Changes to a minibinder against an archaeal helix-turn-helix transcriptional regulator

The target was a helix-turn-helix transcriptional regulator from a Nitrososphaerota archaeon.

Target sequence: MPSRTVSIKPYALFFQALANQTRMQLLHLLSEKGGMSVSEICSELGLEQTHVSHNLKCLTFCGLVTPSREGKSRIYSINEQTVLPLLKVVDNHLRNYASNLFTCDVLER

Starting binder, 66 residues: MYKDLTDEQIAELKRIQSAMPAAYIAADYALGPGPMTLDREDASDEAWDAEMEKHKAVLRRIPEEN

A model of the two together, with the target as the first chain:
């Protein structure tokens, strides 16, 4: 349990790290396809390799992605303990409320 | 874990957060064009780690609890 004086700023920082289109594309792709190399991700998403690589490093530093070596490639996998349940909850929410979110003044401004 | 940070401490953390991806990117670009290899990714990881070392003294000065 967190202490009785839990700061809100780490929660905000966590979600700010996720509020990035490339990082969300990476997390969704890895959740669907399993572990992938930078080259495979670039081919799948049509993104430049340095752009993919440094965003994977950011996600790795934040503990949301884990690299491993398989032969001559570094393979990146999501942290299934955190990311997979998070995406499932968000996906379910968006299925029910996505149109409300797209028209919500808070999100569109 | 930190609690109520000052504005100055937040600004310092933001500078650190931007510096590490910048070091990673610069190291990758310094290798020029070419496929992403383990050696290339390792070199960029080393630049990230070296940049982080520069900032560890700053992080140690931020109190965790007073």

Structures and outcomes alike are computed here; none of them has been measured in an experiment.

Trial 1 made a single change to the starting design, which served as the first working design, the name used throughout for the best design so far. The change was E51G, in the binder's second helix, where E51 had no steady contact with the target. With E51G, the predicted hold of the binder on the target loosened greatly. The model no longer settled on a placement for the binder, so no new contacts can be described. The old contacts do not explain so large a loss. Glycine is the most flexible residue and tends to weaken helices, so the damage was perhaps to the helix itself. The working design stayed as it was.

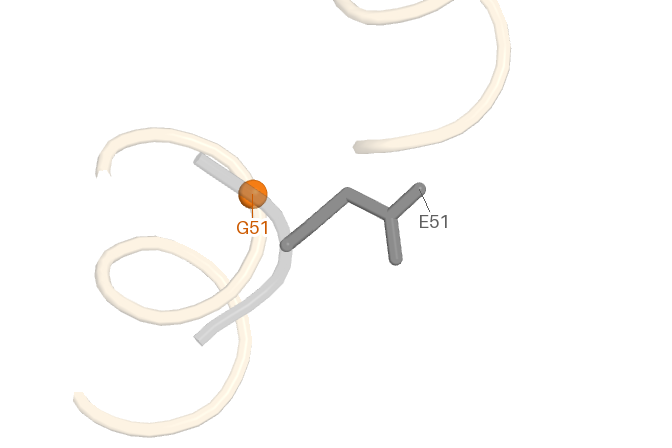
Close-up of E51G, with the old residue in gray, the new one in orange and the target in blue; no target residue is close enough to be drawn. Throughout, dashed lines are the polar contacts of just the one model drawn; only those that persist from model to model count as bonds in the text.

Trial 2 changed Q17H, in the first helix of the binder. Q17 had no steady contact with the target. With Q17H in place, the target was predicted to be engaged about as well as by the working design. The new H17 came only marginally within reach of the target's F61. A contact that slight probably counts for little, which would fit the level result. The working design was kept.

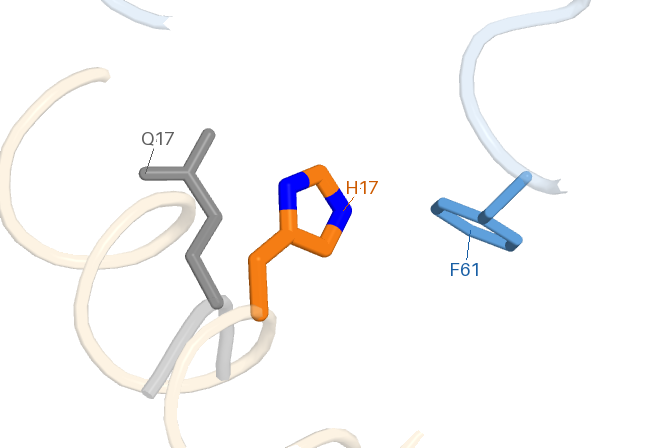
Close-up of Q17H, with the target's F61 drawn.

Trial 3 combined four changes, Y2F/D7Y/M52R/P63E. In the binder's first loop, Y2 had rested against the target's L13. In its second helix, M52 had lain against F61. Neither D7 nor P63 had a steady contact. With all four made, the working design was predicted to be outperformed as a binder of the target, by a plain margin. F2 now lay against P10 and Y11 of the target, while R52 kept the contact with F61. Y7 and E63 still touched nothing steadily. Phenylalanine is greasier than tyrosine and may suit the side chains of P10 and Y11, but the four changes came together and none can be credited alone. This variant became the working design.

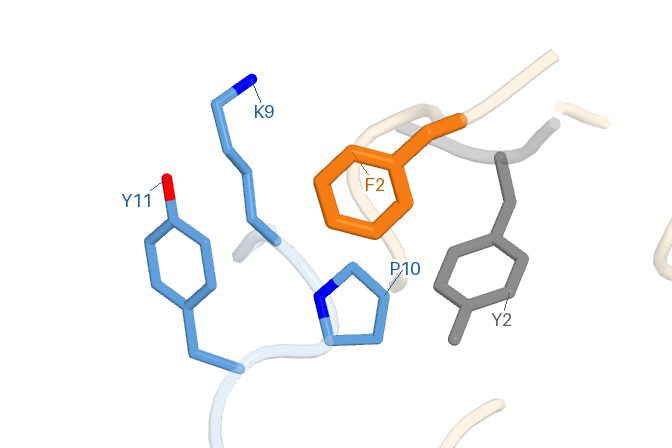
Close-up of Y2F, the old binder laid onto the new pose, with the target's K9, P10 and Y11 drawn.

Trial 4 changed L5I/T6V, both in the first loop. L5 had grazed the target's I8, K9, P10 and L13, and T6 had no steady contact. The verdict on L5I/T6V was a predicted large reduction in binding. No dependable placement emerged for the variant. Both replacements are close in size to the originals, and the contacts do not show why they should cost so much. The working design from trial 3 stood.

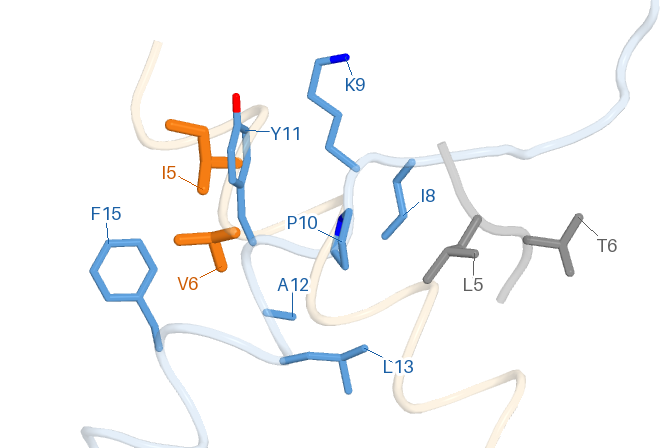
Close-up of L5I and T6V, the variant laid onto the earlier design's pose, with target residues including I8, K9, P10 and L13 drawn.

Trial 5 changed Y7D/R52L. The first restored the aspartate of the starting design at a position where Y7 had no steady contact; the second replaced an arginine that lay against the target's F61. Versus the working design, the Y7D/R52L variant was predicted to be an equally good binder. D7 now formed a salt bridge with the target's K9, and L52 still rested against F61. Elsewhere, the binder's D42 lost its salt bridge with R69. One salt bridge gained and another lost may roughly cancel, which would agree with the outcome. The working design was unchanged.

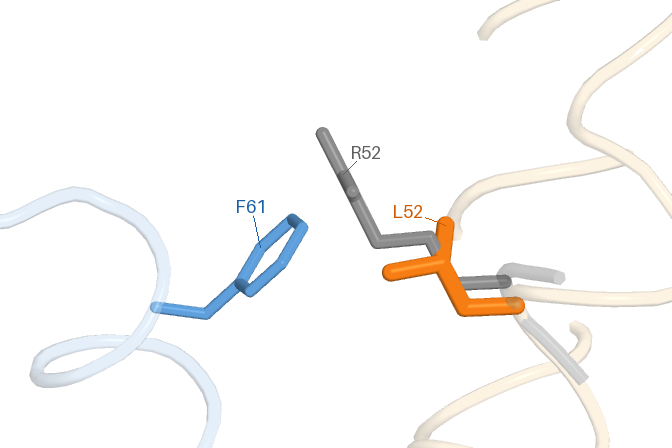
Close-up of R52L, with the target's F61 drawn.

Trial 6 changed Y7H/D28N/E41G/R52S. D28, in the first helix, had hydrogen-bonded to the target's T50 and lain against it. E41, in the second helix, had rested against R74 and hydrogen-bonded to Y76. R52 had covered F61, and Y7 had touched nothing steadily. With this set, the binder's predicted hold on the target loosened greatly. The model gave no reliable placement. Glycine at position 41 has no side chain with which to reach R74 or Y76, and this may have contributed, though the four changes cannot be separated. The working design was retained.

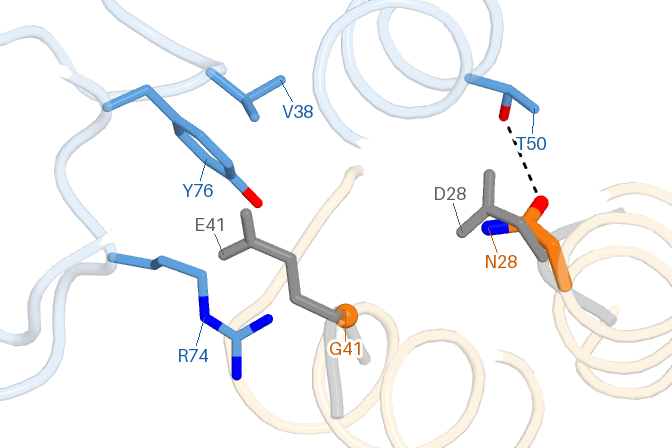
Close-up of E41G and D28N, with the target's V38, T50, R74 and Y76 drawn.

Trial 7 changed L13Q/D28E, both in the first helix. The binder's L13 had lightly touched the target's own L13, and D28 had held T50 by a hydrogen bond and by close contact. With L13Q/D28E in place, the target was predicted to be engaged plainly worse than by the working design. Q13 lost the light contact. E28 hydrogen-bonded to Q49, T50 and S53 and still lay against T50, and the binder's M20 gained contact with F61, while its Y24 lost a hydrogen bond to S53. More contacts thus came with a poorer result, and the contacts alone do not explain it. One possibility is that polar glutamine is a poor neighbour for the target's leucine. The variant was set aside.

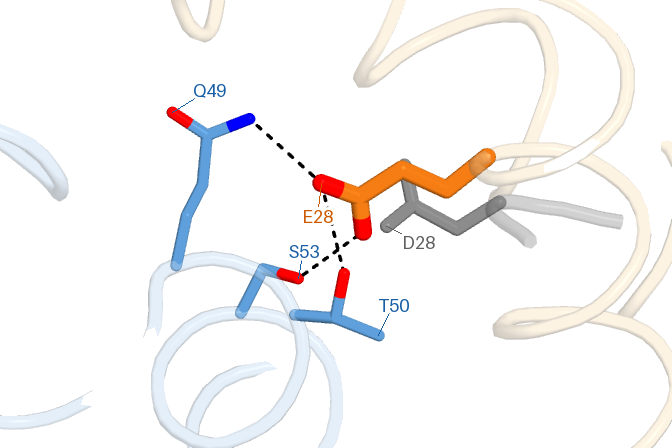
Close-up of D28E, with the target's Q49, T50 and S53 drawn.

Trial 8 made one change, W48L, in the second helix. W48 had lain across the target's K57, C58 and F61. If W48L went ahead, the working design was predicted to remain the better binder of the target, by a wide margin. The variant had no settled placement from which to read contacts. Since this was the only change, the loss belongs to it. Leucine is much smaller than tryptophan and probably cannot cover the same three residues. The working design remained that of trial 3.

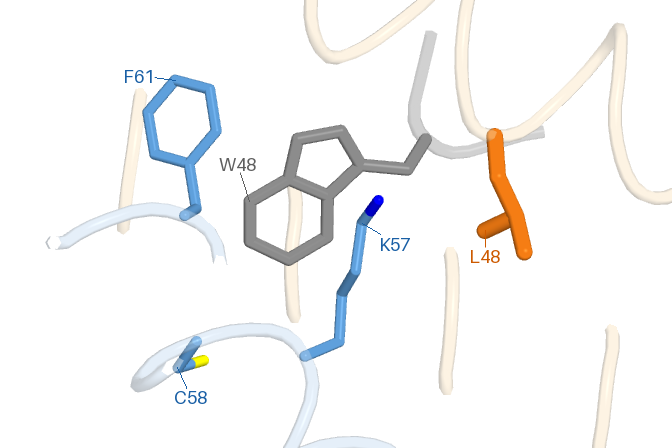
Close-up of W48L, the variant laid onto the earlier design's pose, with the target's K57, C58 and F61 drawn.

Trial 9 changed F2Y/P21Y/G34Q/D45Y. F2 had rested against P10 and Y11, and P21, in the first helix, against C58. G34, in the loop between the helices, had hydrogen-bonded to Q49 through its backbone. D45, in the second helix, had formed salt bridges with K57 and R74 and had also lain against K57. The verdict on the set was greatly reduced binding, as predicted. No trustworthy placement was found. Tyrosine carries no negative charge to pair with K57 and R74, so the change at D45 may be part of the cause, but the others cannot be ruled out. The set was not carried forward.

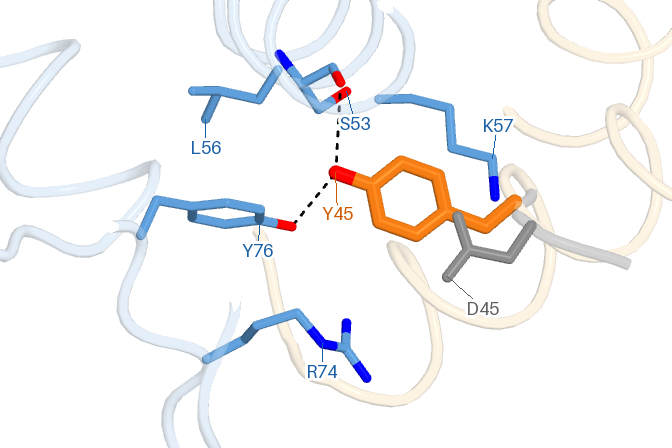
Close-up of D45Y, with the target's S53, L56, K57, R74 and Y76 drawn.

Trial 10 changed L5N/Y24F/E41D/D42T. L5 had grazed I8, K9, P10 and L13. Y24, in the first helix, had hydrogen-bonded to S53 and lain against S53, H54 and K57. E41 had engaged R74 and Y76, and D42 had formed salt bridges with R69 and R74. Versus the working design, this variant was predicted to be much the weaker binder. Its placement was not resolved. Threonine has no charge to offer the two arginines, which may have mattered, though its share cannot be isolated. The working design held.

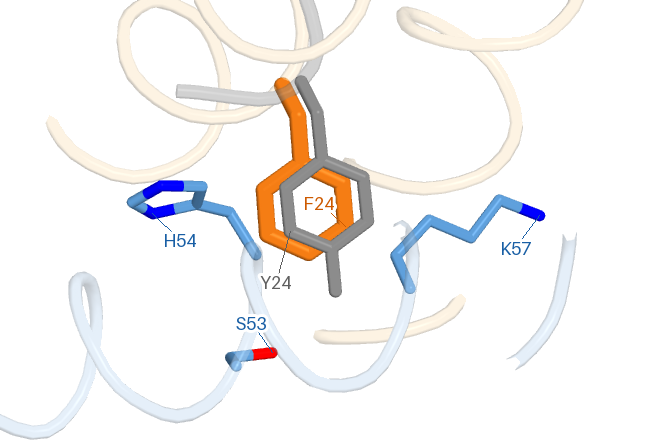
Close-up of Y24F, with the target's S53, H54 and K57 drawn.

Trial 11 changed L5M/D28A/R40F/E41L. L5 was lightly in contact with I8, K9, P10 and L13, and R40, in the second helix, with Q49. D28 had bonded to T50, and E41 to Y76 while resting against R74. With these four changes, the predicted hold on the target loosened greatly. Again the model could not place the variant with any assurance. Alanine and leucine cannot form the side-chain hydrogen bonds that D28 and E41 had made, a likely but unproven part of the loss. The working design was not replaced.

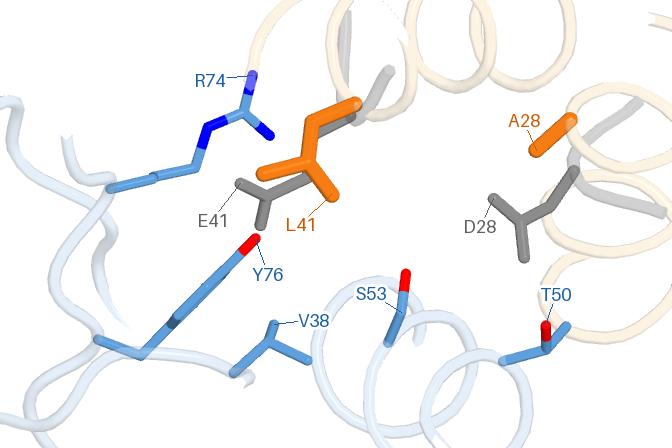
Close-up of E41L and D28A, the variant laid onto the earlier design's pose, with target residues including T50, R74 and Y76 drawn.

Trial 12 changed F2Y/L5D/G34T/L38E. F2 had lain against P10 and Y11, and L5 had grazed I8, K9, P10 and L13. G34 had offered its backbone to Q49. L38, near the start of the second helix, had rested against R69, K72, S73 and R74. With the set in place, the target was predicted to be engaged far worse than by the working design. No firm placement was obtained. Glutamate gives up the greasy surface of L38, which may have hurt despite the positive charges nearby; the other three changes remain equally open to blame. The trial 3 design was kept.

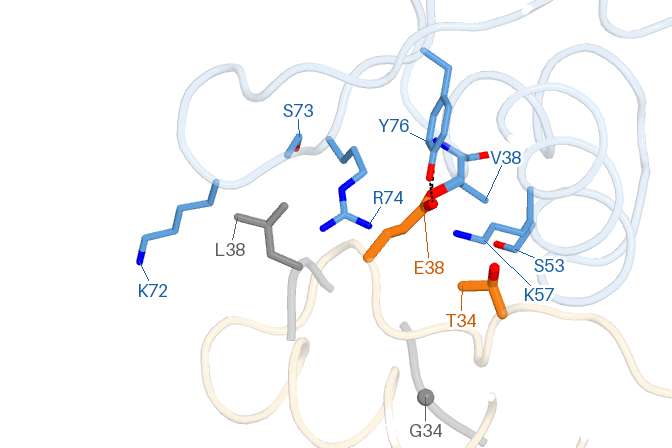
Close-up of L38E and G34T, with target residues including K72, S73, R74 and Y76 drawn.

Trial 13 changed D4E alone, in the first loop, where D4 had just touched the target's K9. If D4E went ahead, the working design was predicted to be matched as a binder of the target. E4 lay against S7, I8 and K9. Glutamate keeps the negative charge on a slightly longer side chain, which probably explains the wider reach, though the extra contact brought no predicted gain. The working design was left alone.

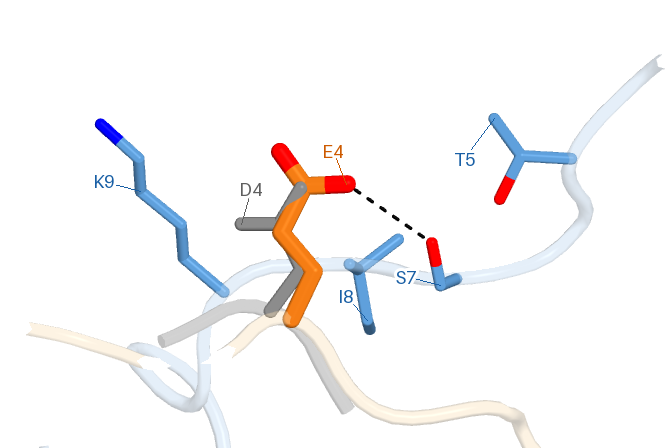
Close-up of D4E, with the target's T5, S7, I8 and K9 drawn.

Trial 14 changed P21V alone, in the first helix. P21 had rested against the target's C58. The verdict on P21V was plainly improved binding, as predicted. V21 lay against H54 instead, and the neighbouring M20 gained contact with F61. Some contacts were lost: the salt bridge from D42 to R69, the close contact of D45 with K57, and that of W48 with C58. The gain therefore does not follow from a simple tally. Proline fits poorly within a helix and valine is less restrictive, so a better-formed helix is a plausible cause. P21V was carried forward in a new working design.

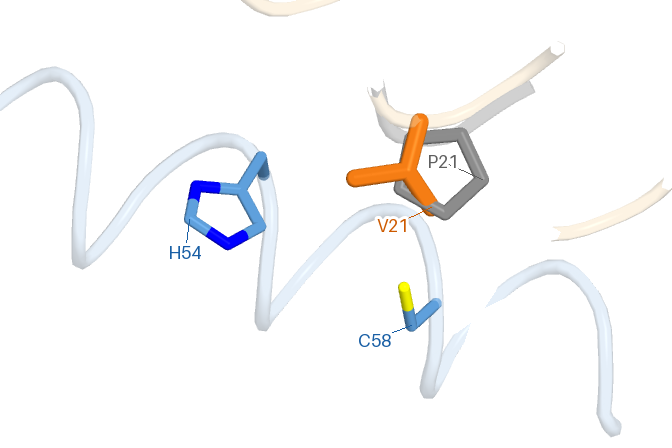
Close-up of P21V, with the target's H54 and C58 drawn.

Trial 15 changed K14M/P35F/L38W/D42E. K14, in the first helix, had rested against L13 and hydrogen-bonded to Q16 of the target. P35, in the loop between helices, had grazed Q49. L38 had covered R69, K72, S73 and R74, and D42 had formed a salt bridge with R74. Versus the working design, this variant was predicted to be far the weaker binder. The model reached no stable answer on where it sat. Tryptophan is much bulkier than leucine and may not have fitted at position 38, but the combination hides which change did the harm. The trial 14 design stayed in place.

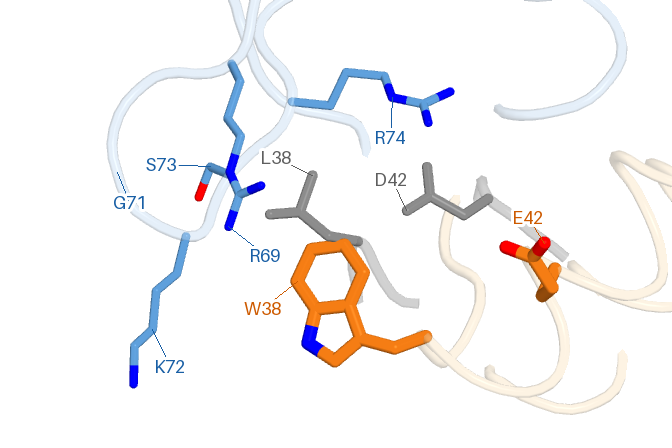
Close-up of L38W and D42E, the variant laid onto the earlier design's pose, with the target's R69, G71, K72, S73 and R74 drawn.

Trial 16 changed Y24H/S44L. Y24 had hydrogen-bonded to S53 and lain against S53, H54 and K57. S44, in the second helix, had no steady contact. With Y24H/S44L, the predicted hold of the binder on the target tightened by a plain margin. H24 rested against the same three residues without the hydrogen bond to S53, and L44 came just within reach of S53. Histidine is smaller than tyrosine but still aromatic, which may be why the contact surface survived. The two changes were not tested apart, so the gain cannot be assigned to either. Both entered the working design.

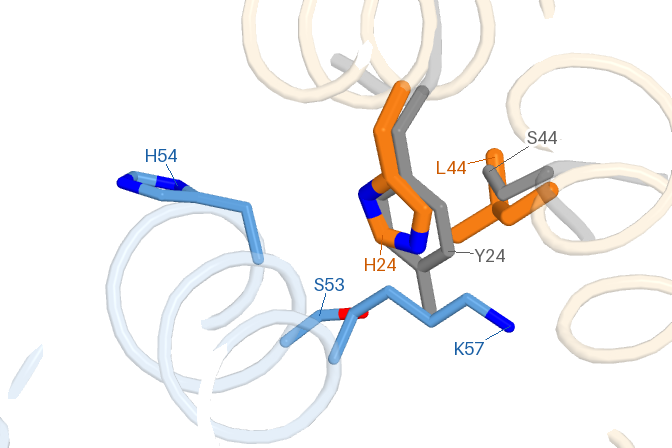
Close-up of Y24H and S44L, with the target's S53, H54 and K57 drawn.

Trial 17 changed Y7F/Q17L/H24S/W48Y. Y7 had touched V6 slightly, and Q17 had done the same with C62. H24 had lain against S53, H54 and K57, and W48 against K57, C58 and F61. With the set in place, the target was predicted to be engaged far worse than by the working design. No convincing placement was produced. Serine has no ring and tyrosine is smaller than tryptophan, so a loss of aromatic surface is a reasonable suspicion, though not an isolated one. The working design of trial 16 was kept.

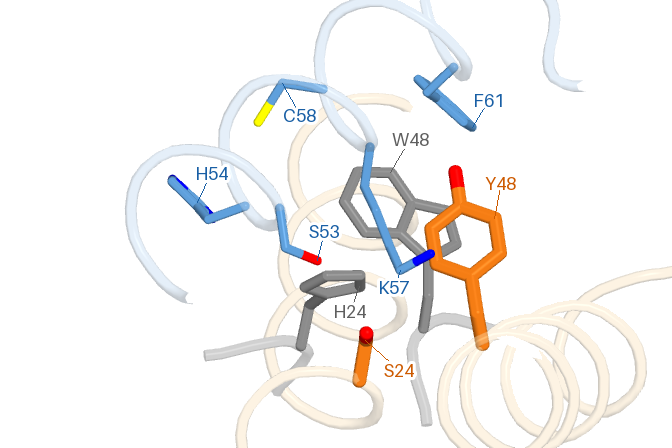
Close-up of W48Y and H24S, with the target's S53, H54, K57, C58 and F61 drawn.

Trial 18 changed Y29I/M36F/D42T/D45G. Y29, in the first helix, had rested against T50. M36, in the loop between helices, had lain against V38 and Q49, with a backbone hydrogen bond to Q49. D42 had formed a salt bridge with R74, and D45 with K57 and R74. If this set went ahead, the working design was predicted to remain much the better binder of the target. The variant's position was left unresolved. Two negative charges facing K57 and R74 were removed at once, which probably contributed. The working design did not change.

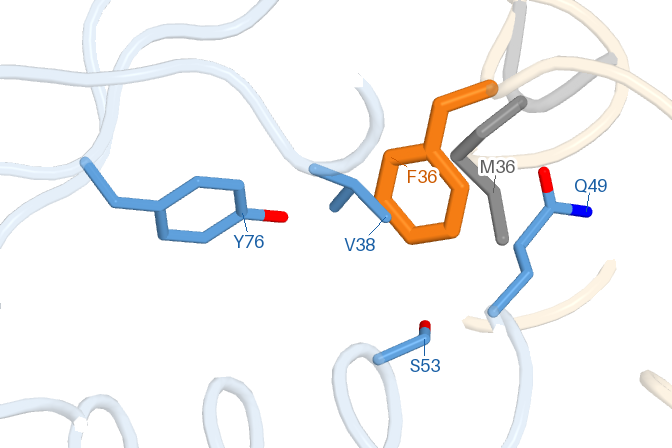
Close-up of M36F, the variant laid onto the earlier design's pose, with the target's V38, Q49, S53 and Y76 drawn.

Trial 19 changed L13I/D28G/L38M/E41Q. The binder's L13 had touched the target's L13 slightly, and D28 had bonded to T50. L38 had covered R69, K72, S73 and R74, and E41 had engaged R74 and Y76. The verdict on the set was greatly reduced binding, again a prediction. Here the contacts could be read, and I13, M38 and Q41 kept those of the residues they replaced. G28 lost T50 altogether. D45 exchanged its salt bridge with K57 for close contact, and D49 formed a new salt bridge with K57. The missing hold on T50 is the clearest deficit and may explain part of the fall, although the changes were made together.

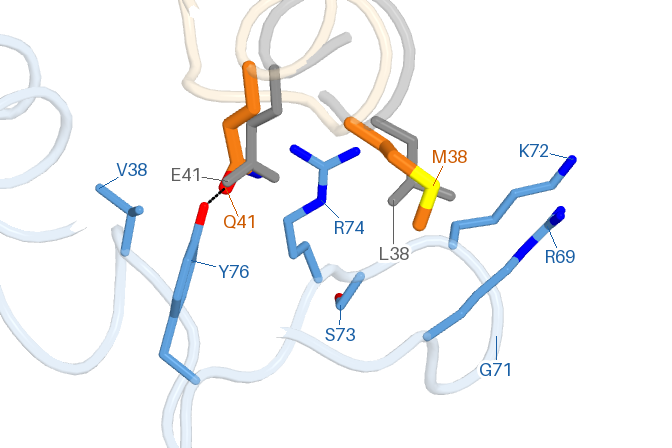
Close-up of L38M and E41Q, with target residues including R69, K72, S73, R74 and Y76 drawn.

The best design overall was therefore that of trial 16, which carried Y2F, D7Y, P21V, Y24H, S44L, M52R and P63E. It was predicted to bind far better than the starting design.

Final binder sequence: MFKDLTYEQIAELKRIQSAMVAAHIAADYALGPGPMTLDREDALDEAWDAEREKHKAVLRRIEEEN

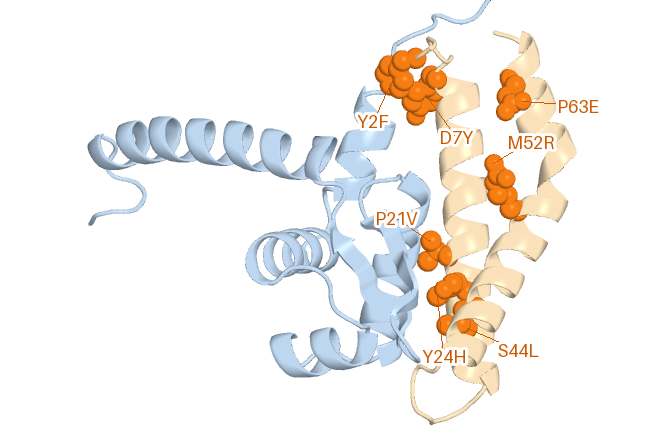
The whole final complex, with the target in pale blue, the binder in pale orange and the side chains that differ from the start as orange spheres.

What this target wants from a binder, as far as the predictions go, is a broad aromatic and greasy surface flanked by negative charge. The firmest lesson concerns W48, which covers K57, C58 and F61: leucine alone there was predicted to be very costly, and tyrosine fared no better in company. The predictions also favor a small greasy valine over proline at position 21, and they warn against glycine at position 51 even though E51 touches nothing.

The target's K57 and R74 appear to call for acidic partners. D45 faces both and D42 faces R74, and every set that replaced either was predicted to do far worse. E41 belongs to the same region, where it also reaches Y76. D28 is best kept to hold T50; even glutamate, which kept that bond, came in a weaker pair. These cases rest on combined changes, so they are strong hints, not proofs.

Leucine is the safest choice at position 38, against R69, K72, S73 and R74, and at position 5, where all four replacements tried appeared in sets predicted to fail. An aromatic residue suits position 24, beside S53, H54 and K57, and phenylalanine at position 2 is favored near P10 and Y11. In the loop between the helices, G34 and M36 hold Q49 through their backbones and are better left alone.

Some positions are more forgiving. Aspartate and glutamate were predicted to be equivalent at position 4, near K9, and Q17H made no difference. Position 52 kept its contact with F61 as methionine, arginine or leucine. The main things to avoid are removing the acidic residues, shrinking the tryptophan and changing several contact residues at once.